Interviewer: The target is the ascorbate-specific PTS system EIIA component.

Target sequence: MKDLQELLSENHIKVIDYVENWKQAVEIASEPLIKENLISHIYVENMISSVQDNGPYMVLTDYFALMHAKPGEGVNQQSMSLLVTRNEIDLEGKPVKIFLILAAEDSQSHLKGLQDVIAIFMDKNKYQTILNGQKKDIIELFN

Starting antibody Fv, numbered sequentially along each chain: VH: QVQLQHSGGGLEQPGGSLRISCAASGFTFDALFSSWVRQAPGKGLQWVSTIFEEIGFAHYADSVRGRFTVSRDTSKNMVYLQMNSLRVEDTALYYCVKRERHRDFWGQGTLVTVSS VL: DIQMTQSPATLSVSPGETVTLSCRASQSVSRGAAWYRHKAGQAPMILVSGASKRASGAPARFSGSGYGTEFTLTITSLQSEDFAVYYCLQDFFFPPTFGQGTKVEVK

Backbone model:
């Protein structure tokens, strides 16, 4: 299984001053993964539908959304992408500035990917760096 | 069809421990997160904890952090609240809350009484 | 923590009346407010989420409105089961916080 450093390379990290809404944020965050054929548009649609059907269940703490759908469908290869927005975005009643896309081929790699990510965001200093830091500082966290 | 069954509860002394649980049935999709909400005698509702069941990540109210641990067993659709170092102010009716689509569901609650 | 302050504390009304309950947040919670009815001896029931979305299974006589710091719940044509305590909740920021409750009682 890939480690977090391999999954969040520089090309998979974006920091953007303004994004209009949460659907656009998910689409923007997914772009490198689609371009590299790591996921298909079906996976993007599944993530969006899951929010519409179930509400903002993936907002794990203030400003942080772990965007994911069921493993497998629309996933060609395990992958991640990180979008940080400077503006606060309303994700169906929750504030978000950090959109982390997680795509997994199966349930076991899905759980491990989630656990690896949670370890980073549970570290208060690392979380603040992602939330407020420059792209170069954010990239350094995953090395 | 959706049902939340509470178990555990009862009387305990300050400093003691107790575990309460919540069993879910009748949901048409996997539970995504669950909360514990309590109501002390004569008081309003107070959020205690939330667990994101898929990943096991949890948040706690400051009043219980370090003393209470929420956990889940997704294969059994069970959520647990382990309550350690109990205090008199933890006396309350404890509700399990789960969300399905656009509504939440509340169990009937289980009473925890802490007195010396 | 965000404080949710409800008013009035108690409301005495007759069946069939229309009432409006208020809830103020200590800072903006956008549309992240919900309303619950809590009848004695029963579990709380969600009525409204997202400030204005009537919850599935909630009677049509309940409606919510508001944004930011000010939220209201309107109950048209009160029924016997509506004599209960009502709570607002913000769940926009952690930790989620309830208001202290509004008791609606028969006149």
């Amino acid at each position: 299984m890939k480690d977090l450093q391999e999954l969040l390379s520089e090309n998979h990290i974006k920091v953007i001053d303004y994004v209009e809404n949460w659907k656009q944020a998910v689409e923007i965050a997914s772009e490198p993964l689609i371009k590299e054929n790591l996921i298909s548009h079906i996976y993007v649609e599944n993530m969006i539908s899951s929010v519409q059907d179930n509400g903002p269940y993936m907002v794990l703490t203030d400003y942080f959304a772990l965007m994911h759908a069921k493993p497998g469908e629309g996933v060609n290869q395990q992958s991640m992408s990180l979008l940080v927005t400077r503006n606060e975005i309303d994700l169906e009643g929750k504030p978000v500035k950090i959109f982390l896309i997680l795509a997994a081929e199966d349930s076991q790699s899905h759980l491990k990917g989630l656990q690896d990510v949670i370890a980073i965001f549970m570290d208060k200093n690392k979380y603040q760096t992602i939330l407020n830091g420059q792209k170069k500082d954010i990239i350094e966290l995953f090395n | 069809q959706v049902q939340l069954q509470h178990s555990g509860g009862g009387l305990e002394q300050p400093g003691g421990s107790l575990r309460i649980s919540c069993a879910a049935s009748g949901f048409t999709f996997d539970a995504l997160f669950s909360s514990w909400v309590r109501q002390a005698p004569g008081k309003g509702l107070q959020w205690v904890s939330t667990i994101f069941e898929e990943i096991g990540f949890a948040h706690y109210a400051d009043s219980v952090r370090g003393r209470f641990t929420v956990s889940r067993d997704t294969s059994k659709n069970m959520v647990y609240l382990q309550m350690n170092s109990l205090r008199v102010e933890d006396t309350a009716l404890y509700y399990c809350v789960k969300r399905e689509r656009h509504r939440d569901f509340w169990g009937q609650g289980t009473l925890v009484t802490v007195s010396s | 923590d965000i404080q949710m302050t409800q008013s009035p504390a108690t409301l005495s009304v007759s069946p069939g009346e229309t009432v409006t309950l208020s809830c103020r947040a200590s800072q903006s919670v956008s549309r992240g407010a919900a309303w619950y009815r809590h009848k004695a001896g029963q579990a709380p029931m969600i009525l409204v989420s997202g400030a204005s979305k009537r919850a599935s299974g909630a009677p049509a006589r309940f409606s919510g409105s508001g944004y930011g710091t000010e939220f209201t719940l309107t109950i048209t044509s009160l029924q016997s089961e509506d004599f209960a305590v009502y709570y607002c909740l913000q769940d926009f920021f952690f930790p989620p916080t309830f208001g202290q409750g509004t008791k609606v009682e028969v006149k």

Designer: All structures and binding effects described here are computed, and none is measured.

Interviewer: What does VL R31L do?

Designer: The calculation strongly disfavors it. Arg31, in CDR-L1, forms a salt bridge with target Asp90, whereas leucine finds no lasting partner. The antibody also repositions, and VH Glu54 loses its hydrogen bonds to target His68 and His110. The charge pair probably helps hold the whole arrangement.

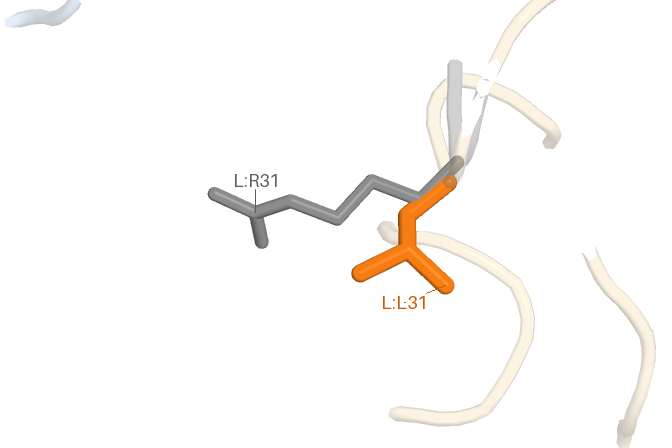
VL R31L is overlaid on the new pose, old side chain gray and new orange, with no target residue (blue in close-ups) near enough to draw. Only one of the repeated predictions is pictured each time, with dashes for its possible hydrogen bonds; a bond that most other predictions lack is treated as absent in the text.

Interviewer: And VH L32M, in CDR-H1?

Designer: It ranks about the same, so the baseline stays. Methionine rests against target Asn54 and Tyr57 just as leucine does, suggesting that either nonpolar chain serves.

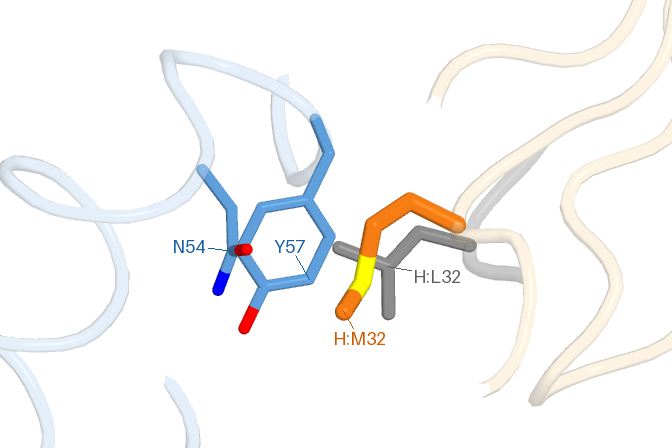
VH L32M is shown with target Asn54 and Tyr57.

Interviewer: How does VL F94S, in CDR-L3, fare?

Designer: It is far less likely to bind, by the model. Phe94 lies against target Thr61 and hydrogen-bonds through its backbone to Asp62. Serine gives up both for a hydrogen bond to the target's Leu60 backbone, and VH Glu54 loses target His110 and Leu114. The ring's bulk may keep this loop seated.

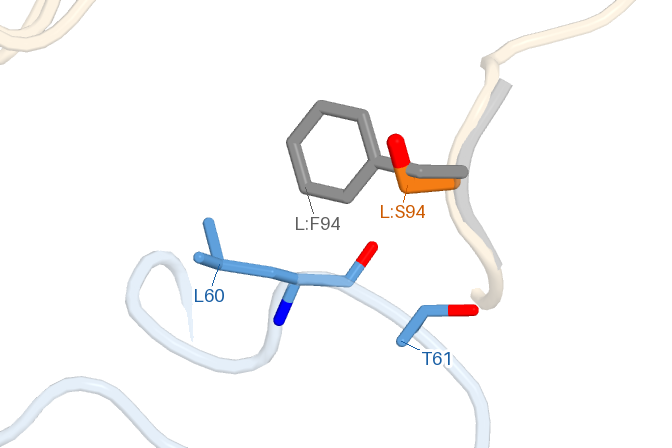
VL F94S is overlaid on the new pose with target Leu60 and Thr61.

Interviewer: What about VL F92S, in the same loop?

Designer: This candidate ranks better and becomes the baseline. Phenylalanine covers target Gly93, Lys94 and Pro95, while serine keeps only Pro95. However, VL Ser30 gains a hydrogen bond to target Glu88, and VL Arg31 reaches target Gly93. Removing the ring may let CDR-L1 settle closer.

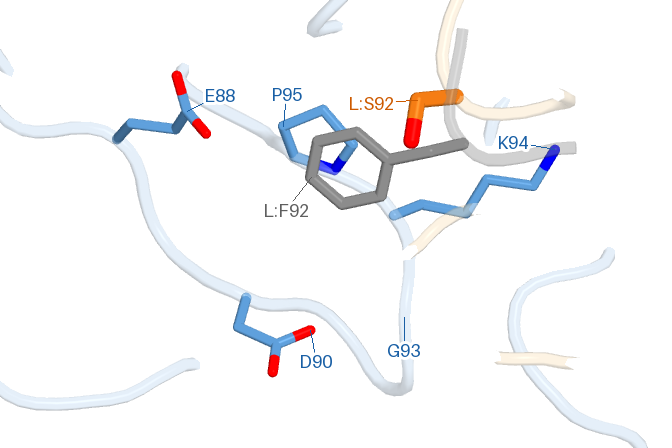
VL F92S is shown with target Glu88, Asp90, Gly93, Lys94 and Pro95.

Interviewer: Suppose VH F33Y, VH F52Y and VL S92K come together.

Designer: The calculation disfavors them. VH Tyr33 still meets target Tyr57. VH Tyr52 keeps target Leu60 and hydrogen-bonds to the Val59 backbone. VL Lys92 forms a salt bridge with target Glu88, but VL Ser30 loses that partner and VL Arg31 loses target Asp90. That exchange may be costly, though no replacement is isolated.

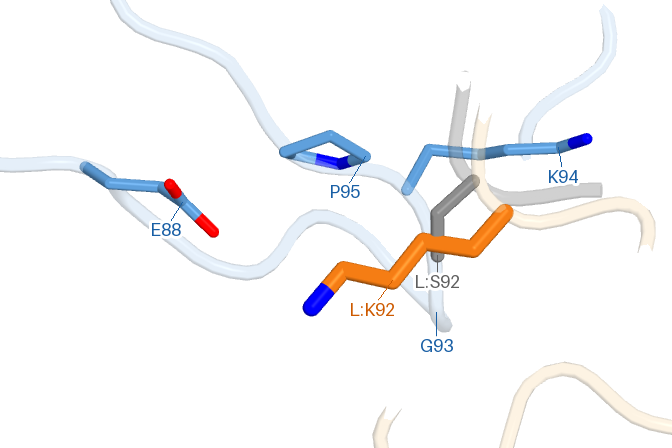
VL S92K is shown with target Glu88, Gly93, Lys94 and Pro95.

Interviewer: And VH F52D with VL R31A and F94Y?

Designer: They rank far worse. In CDR-H2, Phe52 sits against target Val59 and Leu60, while aspartate only grazes Tyr57 and Leu60. VL Ala31 makes a backbone hydrogen bond with target Gly93 but cannot pair with Asp90. VL Tyr94 preserves phenylalanine's contacts, so the other replacements are likelier causes.

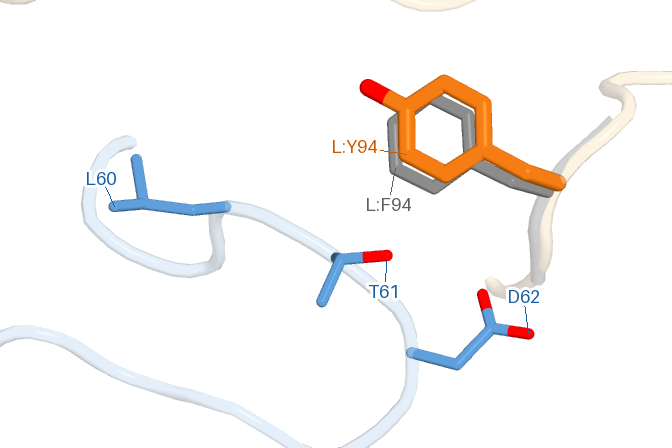
VL F94Y is shown with target Leu60, Thr61 and Asp62.

Interviewer: What happens with VH H59P?

Designer: Binding becomes less likely, by the model. His59 hydrogen-bonds to the target's Leu60 backbone and touches Thr61. Proline, which has no donor, does neither. VL Ser30 also loses target Glu88, and a new salt bridge from VH Arg101 to target Asp53 apparently fails to compensate.

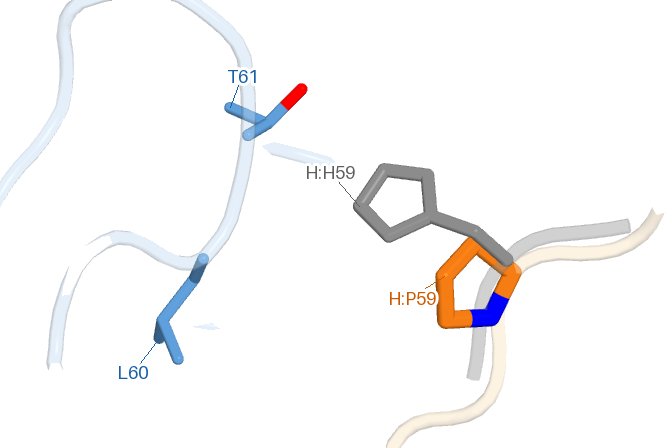
VH H59P is shown with target Leu60 and Thr61.

Interviewer: What does VH F52D do alone?

Designer: It is heavily disfavored by the calculation. Aspartate leaves target Val59 and Leu60 and hydrogen-bonds to His68. Nearby, VH Glu54 loses target His110, and VH Ile55 loses target Ile118. A short, charged side chain seems a poor substitute for a ring covering a hydrophobic patch.

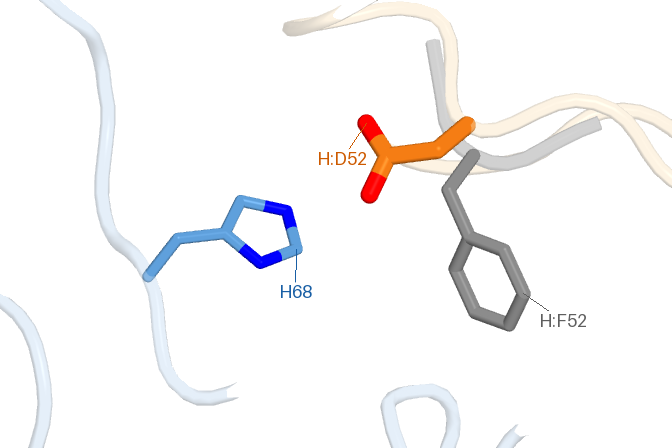
VH F52D is overlaid on the new pose with target His68.

Interviewer: How about VH E54D with VL R31S and F93P?

Designer: That candidate ranks far below the baseline. VH Asp54, shorter than glutamate, keeps target His68 but not His110. VL Ser31 trades the salt bridge with target Asp90 for a hydrogen bond to the Gly93 backbone. VL Pro93 meets target Thr61 and Asp62, losing Tyr63 and Pro95. The antibody moves, and VH Ile55 leaves target Leu114 and Ile118. The causes cannot be separated.

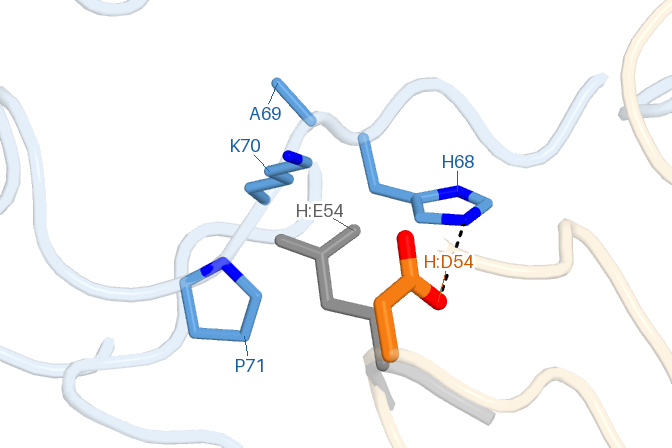
VH E54D is overlaid on the new pose with target His68, Ala69, Lys70 and Pro71.

Interviewer: And VH F52D and E54D with VL F93L?

Designer: The model finds binding much less likely. In an altered orientation, VH Asp52 bonds to target His68, while VH Asp54 swaps its histidine hydrogen bonds for a salt bridge with target Lys70. VL Leu93 retains only target Asp62. Since F52D is so costly alone, this says little about the others.

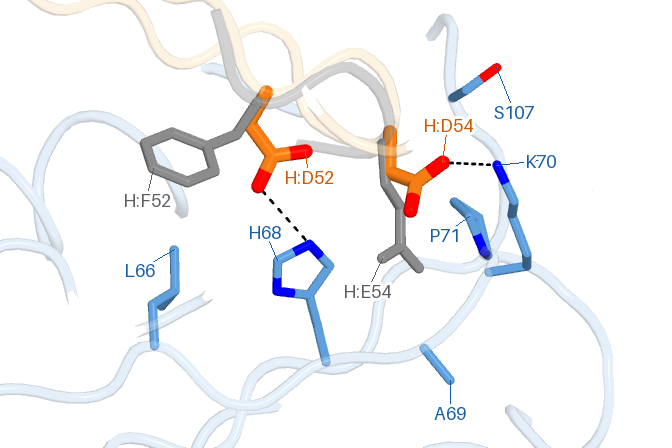
VH E54D and F52D are overlaid on the new pose with target residues including His68, Lys70 and Pro71.

Interviewer: What about VH L32I and F52D with VL R31S?

Designer: The ranking is far worse. VH Ile32 keeps target Asn54 and Tyr57, but VH Asp52 again turns to target His68, and VL Ser31 loses target Asp90. As the antibody shifts, VH Ile55 comes off target Leu114 and Ile118. Losing both the ring and the salt bridge plausibly explains it.

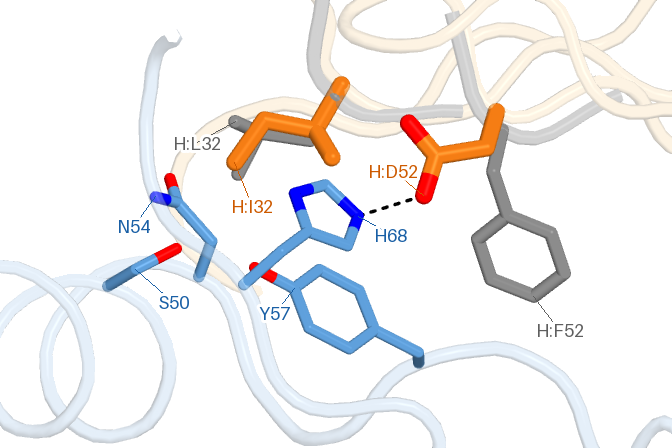
VH L32I and F52D are overlaid on the new pose with target Ser50, Asn54, Tyr57 and His68.

Interviewer: How do VH F52N, VL G32K and VL S92N fare?

Designer: The calculation strongly disfavors the set. VH Asn52 bonds to the target's Tyr57 backbone, abandoning Val59 and Leu60. VL Lys32 meets target Gly93 more fully than glycine does, while VL Asn92 merely brushes Gly93 through Pro95. Asparagine is neutral, so lost hydrophobic cover at VH 52 may matter apart from charge, though the VL replacements could contribute.

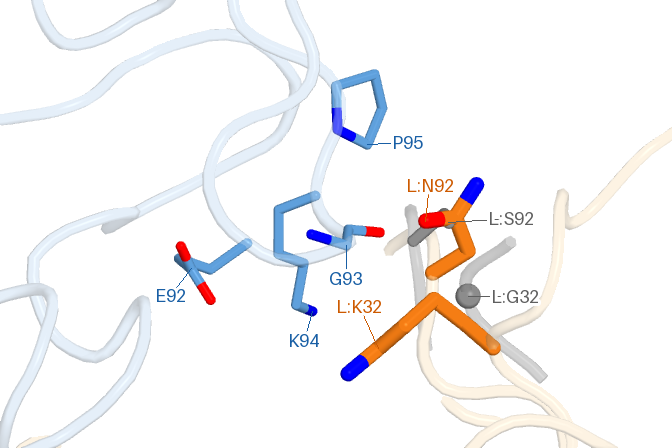
VL S92N and G32K are shown with target Glu92, Gly93, Lys94 and Pro95.

Interviewer: And VH F52D, F57Y and H102Y?

Designer: Together they rank much worse. Asp52 hardly reaches target Tyr57. VH Tyr57 loses phenylalanine's contact with target Ile118 and only skims Leu60 and Met122. In CDR-H3, Tyr102 lies against target Asn54 and Gly55, which histidine just grazes. Any benefit there could be masked by F52D.

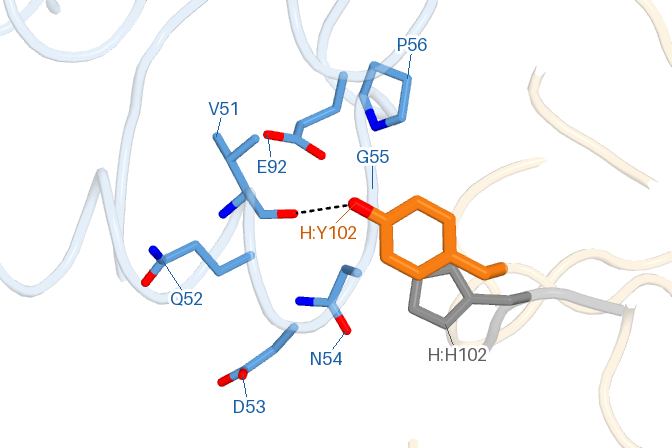
VH H102Y is shown with the target's Val51 to Pro56 stretch and Glu92.

Interviewer: What about VH F57L and H102R with VL F93L?

Designer: The calculation favors this candidate, making it the baseline. VH Arg102 replaces histidine's faint contacts with hydrogen bonds to the target's Val51 and Gln52 backbones, packing against Asp53 and Asn54, and a salt bridge to Glu92. VH Leu57 contacts target Leu60 instead of Ile118. VL Leu93 keeps target Asp62 and Pro95 but loses Tyr63. VL Ser30 switches to target Asp90, and VL Ser92 leaves target Pro95 to bond with the Gly93 backbone. Arginine's reach and charge are a tempting explanation, but the credit belongs to the combination.

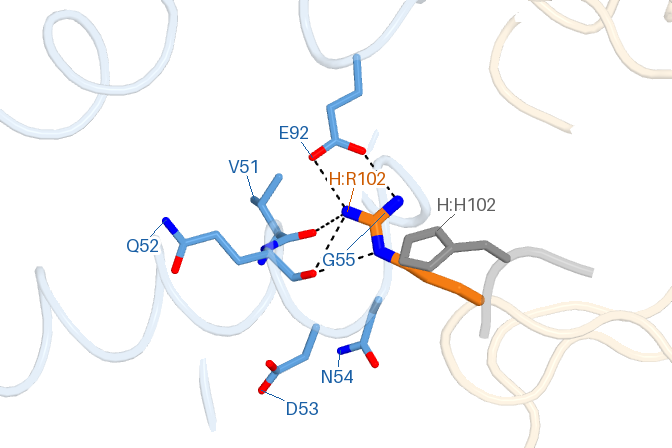
VH H102R is shown with target Val51 to Gly55 and Glu92.

Interviewer: Which design is best overall?

Designer: That one, carrying VH F57L and H102R with VL F92S and F93L. It ranks far better than the start, and its predicted interface is confident.

Final sequence: VH: QVQLQHSGGGLEQPGGSLRISCAASGFTFDALFSSWVRQAPGKGLQWVSTIFEEIGLAHYADSVRGRFTVSRDTSKNMVYLQMNSLRVEDTALYYCVKRERRRDFWGQGTLVTVSS VL: DIQMTQSPATLSVSPGETVTLSCRASQSVSRGAAWYRHKAGQAPMILVSGASKRASGAPARFSGSGYGTEFTLTITSLQSEDFAVYYCLQDSLFPPTFGQGTKVEVK

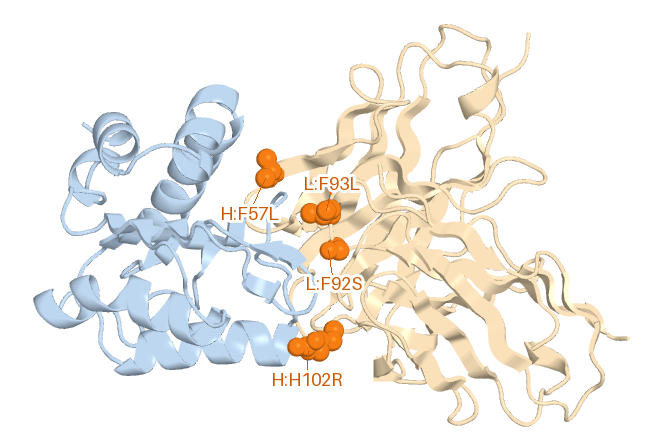
The final complex shows the target in pale blue and the binder in pale orange, with changed side chains as orange spheres.

Interviewer: What does this target want from a binder?

Designer: The predictions favor nonpolar cover for target Leu60, Leu114, Val117 and Ile118, shared among VH Phe52, Ile55 and Leu57. Target Tyr57 takes VH Phe33 and leucine or methionine at VH 32. A ring at VL 94 suits target Thr61, while VL 92 does better with serine than phenylalanine.

Around these, they favor well-placed polar groups: VH Glu54 for target His68 and His110, VH His59 for the target's Leu60 backbone, VL Arg31 for target Asp90 and, probably, VH Arg102 for target Glu92.

They argue against small polar residues at VH 52 or VL 94, proline at VH 59, and removing VL Arg31. In these models, a new hydrogen bond or salt bridge seldom repays the loss of such an anchor.